Engineer: The target is peroxiredoxin-5 from Bruchini, possibly just one domain of it, and the binder is a nanobody.

Target sequence: MIDPLELLETMDDIIATGSTLPSIALYEDTPEQKVFLSKTVVGKRVVIVGVPGAFTPDCTTIHLPGYVDHADILKEQGIDEIICISVNDPFVMKAWSTKLKASGKVRMLADTNAEFTLALGLACHLPVLGGVRSRRYSMVVYNEKVVHLKVEVDTSSLKCSLVEALEFPNLNII

Starting nanobody: QVQLVETGGGLVQPGGSLRLSCTASGFILEYLIITWYRQAPGKQRELVAVIRRGDDKTNYTDSVRGRFTISRDNTKNMVYLQMNSLKPEDTAVYYCNVKGFDSWGQGTQVTVSS

In silico complex, binder last:
């Protein structure tokens, strides 16, 4: 008899290196402004950062400021765009972008129903944050394919997804 | 708001067949890992089948392996559970869901009775 948890665990659900991104809408600034990352990444090298929630302490004080502060040097080193995804509404993401002074540095996209996050296999359940949220991760997409994915072991971990831990050719953050 | 909808249940004799359907408003099921669960009276909900996104790899709990088939029609945004060689112990309310999602539909009743 296969344990139900074992059955789920034998199905790898995390997006694999070499995969393309799902064609699922995210929202930028307003609910009317749809963004499809599957199109955004065409012909580009893109860093994607997933976070448990806008305005949460670690995301706001360490994780995202690191990317905002290093955005210009990442661009100089071959990154075309830096994108943050969170399971929030786009009004919250816009307010958070303003707080972080992220305009022109990091695009802040809302995964309003967690659909994009669920499709990546990077969802987690955080009841005190309202239910389904994102694990913390960093991802590099090149030539429309995932080339690196680093996922924190839990929502309180803040190591491999930091800007300082990004990997790609000729990267020199520090 | 996302809402999961299961249909296709009914009363069937042992050895019979049913096909269950799963839709979800607001989700593109093609990109998601879709699960079927069932809950018999007085028992906990149990996972019975899974279909992986992308390559459509499937897995089943042992009690239904070889009798049930999960499949997907991306043009209709639907997932199916084909249930063959039904037994009385398959009697349950059947639910579809998305792996990692925290909400459930009403389910569809399957009753296998002579």
């Amino acid at each position: 008899m296969i344990d139900p948890l074992e059955l789920l665990e034998t199905m790898d659900d995390i997006i694999a290196t070499g995969s393309t991104l799902p064609s699922i809408a995210l929202y930028e600034d307003t609910p009317e402004q749809k963004v499809f990352l599957s199109k955004t990444v065409v012909g580009k090298r893109v860093v994607i950062v997933g976070v448990p929630g806008a305005f949460t302490p670690d995301c706001t004080t360490i994780h995202l400021p690191g990317y905002v502060d290093h955005a210009d040097i990442l661009k100089e080193q071959g990154i075309d765009e830096i994108i943050c995804i969170s399971v929030n509404d786009p009004f919250v993401m816009k307010a958070w972008s303003t707080k972080l002074k992220a305009s022109g540095k990091v695009r802040m996209l809302a995964d309003t129903n967690a659909e994009f996050t669920l499709a990546l296999g990077l969802a987690c359940h955080l009841p005190v944050l309202g239910g389904v949220r994102s694990r913390r991760y960093s991802m590099v997409v090149y030539n429309e394919k995932v080339v690196h994915l680093k996922v924190e072991v839990d929502t309180s971990s803040l190591k491999c997804s930091l800007v300082e831990a990004l990997e790609f050719p000729n990267l020199n953050i520090i | 708001q996302v809402q999961l909808v299961e249909t296709g249940g009914g009363l069937v004799q042992p050895g019979g067949s049913l096909r269950l359907s799963c839709t979800a408003s607001g989700f593109i099921l093609e990109y998601l890992i879709i699960t079927w669960y069932r809950q018999a009276p007085g028992k906990q909900r149990e996972l019975v089948a899974v279909i992986r996104r992308g390559d459509d790899k499937t897995n089943y709990t042992d009690s239904v392996r070889g009798r049930f088939t999960i499949s997907r029609d991306n043009t209709k945004n639907m997932v199916y559970l084909q249930m063959n060689s039904l037994k009385p112990e398959d009697t349950a309310v059947y639910y579809c869901n998305v792996k990692g999602f925290d909400s459930w539909g009403q389910g569809t009743q399957v009753t296998v009775s002579s």

Where is the site?

Analyst: It spans the target's N-terminal helix, the loop at Asp13, a patch around Ile24, the helix carrying Glu115, Leu118 and Ala119, and strand residues His125 and Val132. All structures and binding outcomes here are computed, not measured. Numbering runs sequentially along each chain, not by an antibody scheme.

Engineer: What is the expected effect of I28L, I33Y and T58V on binding?

Analyst: They are expected to diminish it greatly, so the start remains the current lead. There, binder Ile28 makes a backbone hydrogen bond to target Glu115, Ile33 rests against target Asp13, and Thr58 grazes target Met11. The variant cannot be placed reliably. Tyrosine may crowd Asp13, but its effect is not isolated.

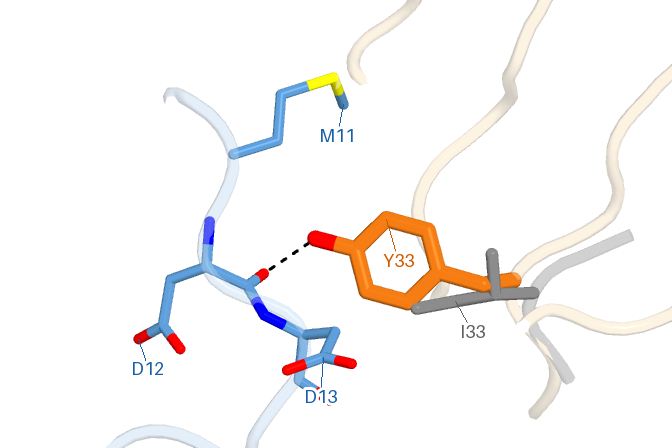
I33Y is shown with the old side chain gray, the new one orange, and target Met11, Asp12 and Asp13 blue. Throughout, dashed lines are the polar contacts of just the one model drawn; the description keeps to bonds found in a majority of the models.

Engineer: Do I28T, R52K and K99M give better affinity than the current lead has?

Analyst: No, far poorer predicted affinity, with no dependable binding geometry. In the lead, Arg52 contacts target Met11, while Lys99 forms a salt bridge with target Asp13 and hydrogen-bonds to the backbone of target Leu8. Methionine's neutral side chain can do neither, a plausible cause, though the other substitutions may contribute.

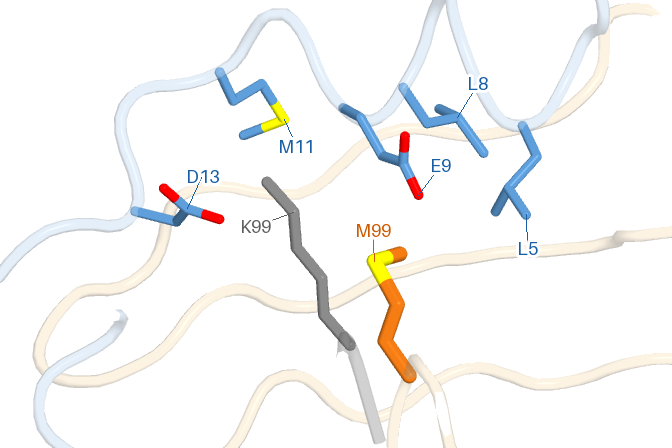
K99M is shown with target Leu8, Met11 and Asp13.

Engineer: Sort the F27Y, Y31G and N59F variant: stronger binder, weaker binder or no change.

Analyst: A much weaker binder, as modelled, and it shifts position. Binder residue 27 leaves target Glu115 and Leu118 for Ser23, and residue 59 moves from target Leu7 to Met11. Glycine gives up Tyr31's packing against target Pro22, Ser23 and Ile24. Binder Leu32 also loses target Leu118, suggesting that CDR1 helps set the orientation.

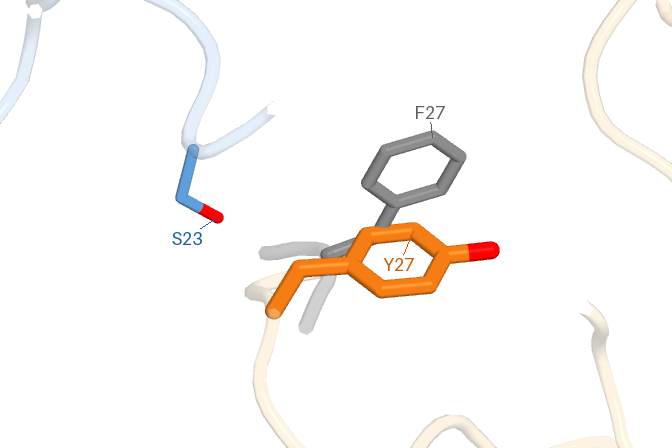
F27Y is shown near target Ser23, with the old binder laid onto the new pose.

Engineer: Would ordering K99R with G100F give me a better binder?

Analyst: No, a far worse one is predicted, without a credible complex. Arginine keeps the charge, but its broader tip may not fit where Lys99 meets target Leu8 and Asp13. Binder Gly100 skims target Leu118 and Val132, where a ring may lack room.

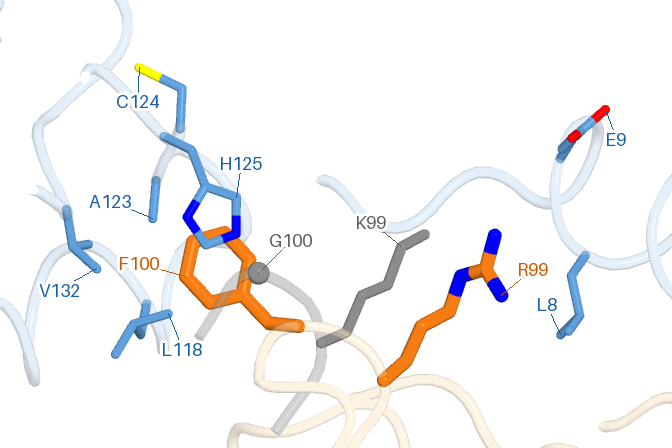
G100F and K99R are shown with target Leu8, Leu118, His125 and Val132.

Engineer: Would the F27I and R53L variant bind better or worse than the current lead?

Analyst: Far worse in the prediction, which finds no settled placement. Binder Phe27 had covered target Glu115 and Leu118, and Arg53 had hydrogen-bonded to the target backbone at Asp13 and Ala119. Leucine's side chain cannot donate those bonds, and isoleucine lacks the flat ring. Either loss could matter.

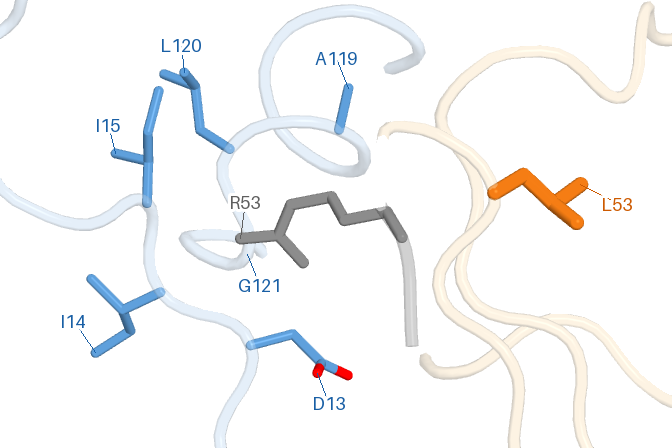
R53L is shown with target Asp13, Ala119 and Leu120.

Engineer: Do I28T and D56G make this a better or a worse binder?

Analyst: A better binder, by prediction, and it becomes the current lead. Binder Thr28 keeps the backbone bond to target Glu115 and adds another hydrogen bond, as a hydroxyl beside a carboxylate can. Binder Arg53 gains a bond to the backbone of target Leu118, while Arg52 leaves target Met11. Position 56 makes no lasting contact either way, so threonine seems the likelier contributor, despite also appearing in an earlier unfavorable combination.

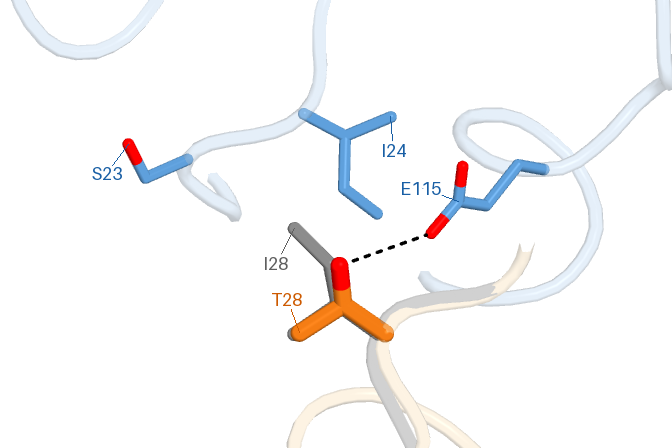
I28T is shown with target Ser23, Ile24 and Glu115.

Engineer: What effect should I expect from L32V with V50A?

Analyst: Expect sharply diminished binding, with no trustworthy arrangement of the pair. In the lead, Leu32 lies against target Leu118 and Ala119, and Val50 against target Leu8 and Met11. Both substitutions shorten nonpolar side chains, probably leaving gaps against both helices.

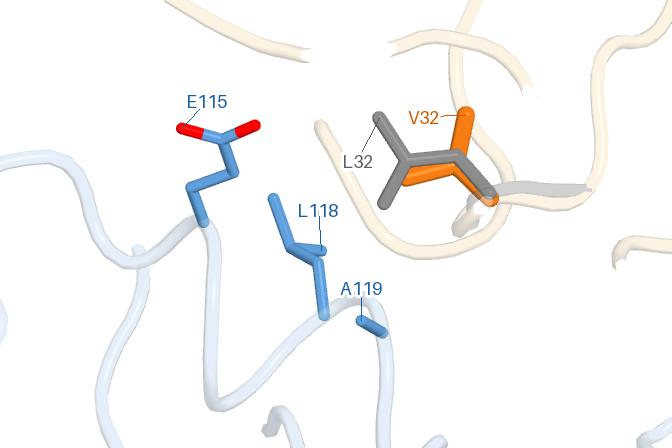
L32V is shown with target Glu115, Leu118 and Ala119, the variant laid onto the earlier design's pose.

Engineer: Do F27A and L32I improve affinity?

Analyst: No, computed affinity is much poorer, and the placement is uncertain. Binder Phe27 and Leu32 both contact target Leu118 in the lead. Alanine removes the ring, and isoleucine branches closer to the backbone than leucine, so together they may spoil the fit on that helix.

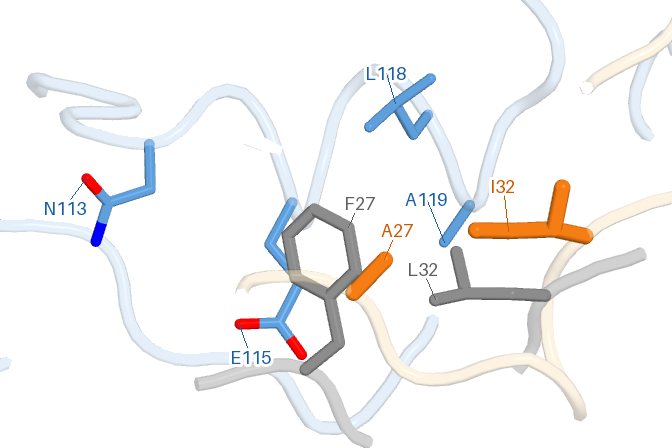
L32I and F27A are shown with target Glu115, Leu118 and Ala119.

Engineer: Where does G26L with R53K fall: stronger, weaker or no change?

Analyst: No real change is predicted, so the current lead stays. Binder Leu26 only brushes target Asn113 and Glu115. Lys53 loses the bond to the backbone of target Leu118 but keeps those to Asp13 and Ala119, suggesting that another long, positive donor can serve here.

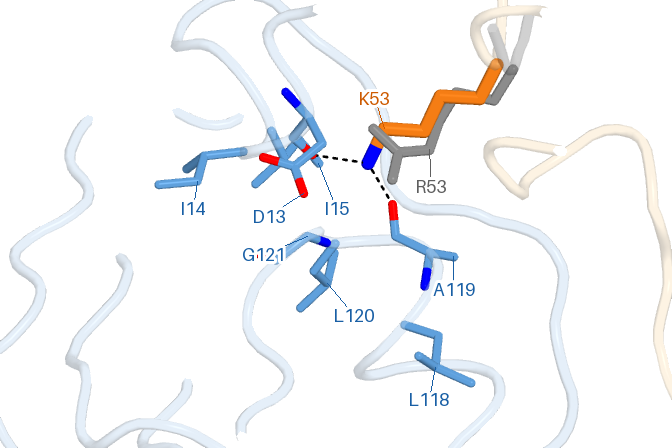
R53K is shown with target Asp13, Leu118 and Ala119.

Engineer: Would ordering I33T, N59Y and F101Y get me a better binder than I have now?

Analyst: Yes, a better one is predicted, and all three carry forward. Binder Thr33 hydrogen-bonds to target Asp13, which isoleucine hardly reached in the previous lead; a small hydroxyl plausibly suits that carboxylate. Binder Tyr101 settles against target Leu118, while Tyr59 trades packing with target Leu7 for a glancing contact with Met11. The extra bonds from binder Thr28 and Arg53 disappear, and no single substitution can take the credit.

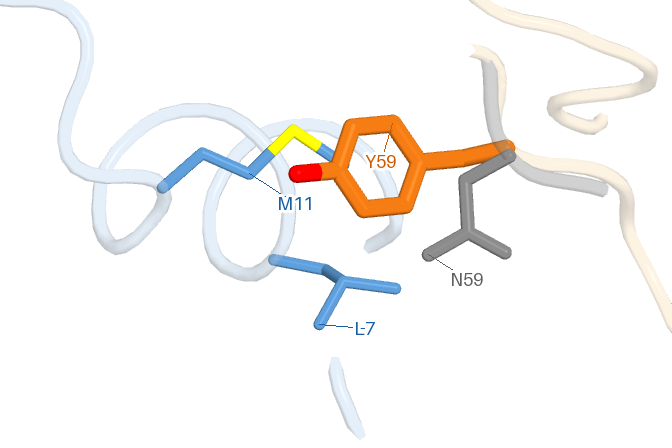
N59Y is shown with target Leu7 and Met11.

Engineer: Would a variant with T28W, R53H and Y101L bind better or worse?

Analyst: Much worse than the current lead, as computed, with no convincing bound position. The lead's Arg53 bonds to the target backbone at Asp13, Ala119 and Leu120 and forms a salt bridge with Asp13. Shorter, mostly neutral histidine probably cannot match that. Tryptophan also adds bulk near target Glu115, and Y101L takes a ring off target Leu118.

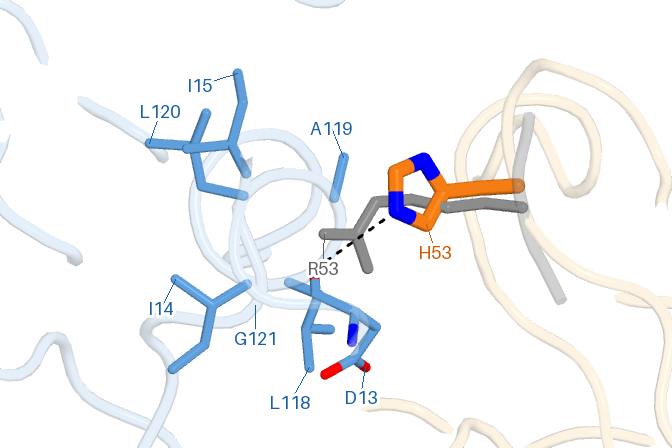
R53H is shown with target Asp13, Ala119 and Leu120.

Engineer: Assess Y31D, L32H and Y101S: a better or a worse binder?

Analyst: A far worse binder in the modelling, too uncertainly placed to read new contacts. Binder Tyr31 had covered target Pro22 through Ile24, while Leu32 and Tyr101 shared target Leu118. Polar replacements probably suit these largely nonpolar surfaces poorly.

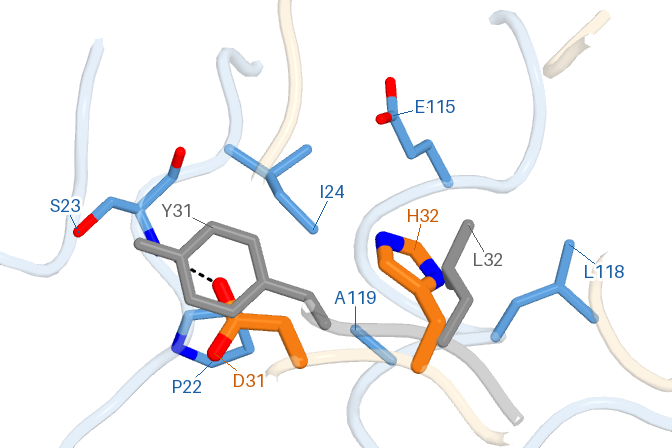
Y31D and L32H are shown with target Pro22, Ile24, Leu118 and Ala119.

Engineer: How are L32Y and R53N expected to affect binding?

Analyst: They are expected to diminish it severely. Binder Tyr32 retains target Leu118 and Ala119 and adds a bond to the backbone of Glu115, though binder Thr28 loses its own bond to that residue. Asn53 keeps only the bond to target Asp13's backbone. Losing arginine's reach and salt bridge may outweigh the gains.

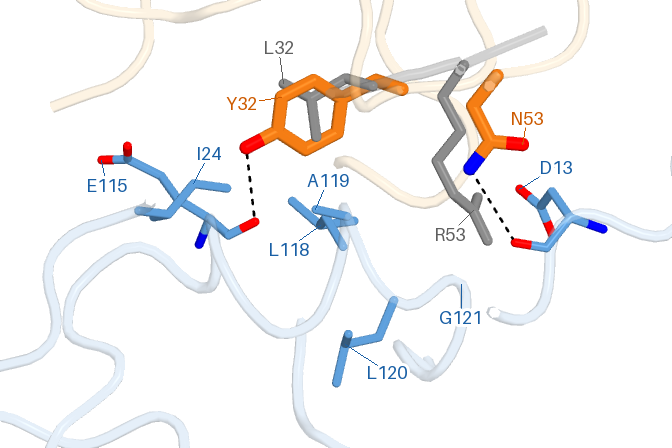
R53N and L32Y are shown with target Asp13, Glu115, Leu118 and Ala119.

Engineer: Do Y31L and G56D give better affinity than the current lead?

Analyst: Yes, better predicted affinity, making this the new lead. Binder Leu31 keeps only target Ile24 from tyrosine's patch, a compact nonpolar pairing. The restored Asp56 still has no stable target partner. Elsewhere, binder Thr33, Leu47 and Val50 gain packing with target Asp13, Leu7 and Thr10 respectively, while packing with target Leu8 is lost. These mixed changes do not clearly explain the gain.

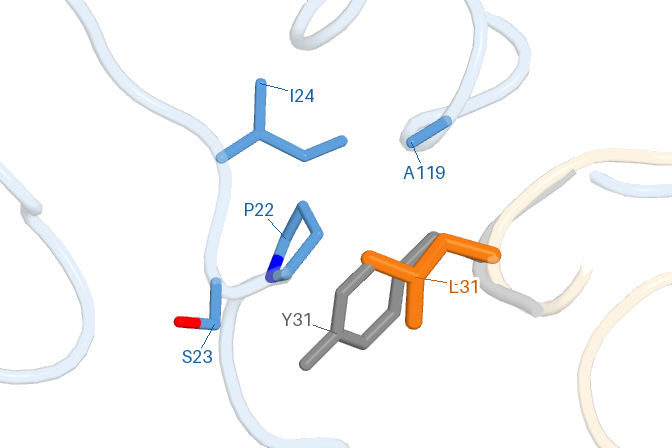
Y31L is shown with target Pro22, Ser23 and Ile24.

Engineer: Classify L31F, K57R and Y59F together: stronger, weaker or unchanged.

Analyst: Weaker, by prediction. Binder Phe31 regains target Pro22 and Ser23, but Arg57 loses lysine's packing against target Glu9 and Thr10. The lead's Tyr59 lies along target Ile2, Glu6, Leu7 and Thr10, whereas phenylalanine meets Leu7 and Met11. A looser hold on the N-terminal helix may be responsible.

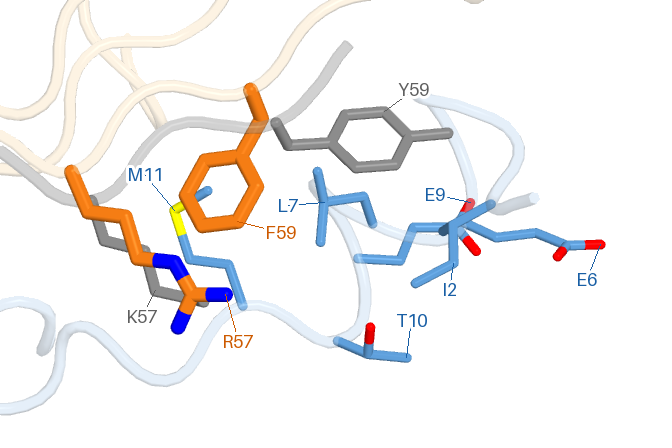
Y59F and K57R are shown with target Glu6, Leu7, Glu9, Thr10 and Met11.

Engineer: Which design is best overall?

Analyst: The one carrying I28T, Y31L, I33T, N59Y and F101Y, with position 56 back to aspartate. It is predicted to bind far better than the start, with a confidently modelled interface.

Its sequence: QVQLVETGGGLVQPGGSLRLSCTASGFTLELLTITWYRQAPGKQRELVAVIRRGDDKTYYTDSVRGRFTISRDNTKNMVYLQMNSLKPEDTAVYYCNVKGYDSWGQGTQVTVSS

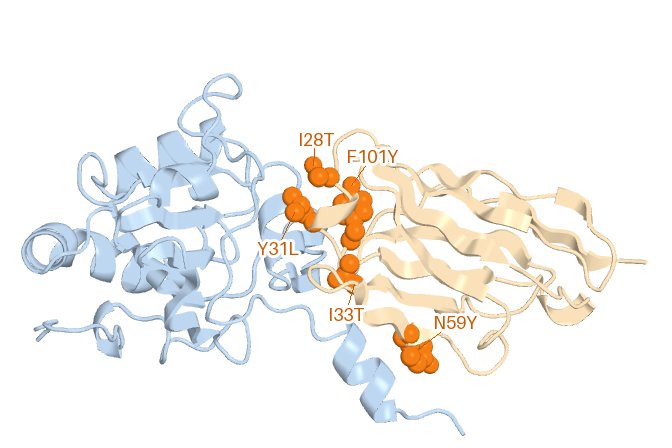
The final complex is shown with the target pale blue, the binder pale orange, and side chains that differ from the start as orange spheres.

Engineer: What does this target want from a binder?

Analyst: Every variant combines substitutions, so preferences at single positions are inferences. Around target Asp13, the predictions favor hydrogen-bond donors on the binder: a small hydroxyl at 33, lysine at 99 for the salt bridge, and arginine or lysine at 53, long enough to reach the backbone of target Ala119 too.

Against the target helix from Glu115 to Ala119, they favor binder Phe27, Leu32 and an aromatic ring at 101 for packing, with threonine at 28. Leucine at 31 suffices for target Ile24. Along the target's N-terminal helix, they favor binder Val50, Lys57 and Tyr59.

The predictions argue against short or neutral residues at binder position 53, replacing Phe27, Leu32 or Lys99, glycine or aspartate at 31, and bulky rings at 28, 33 or 100.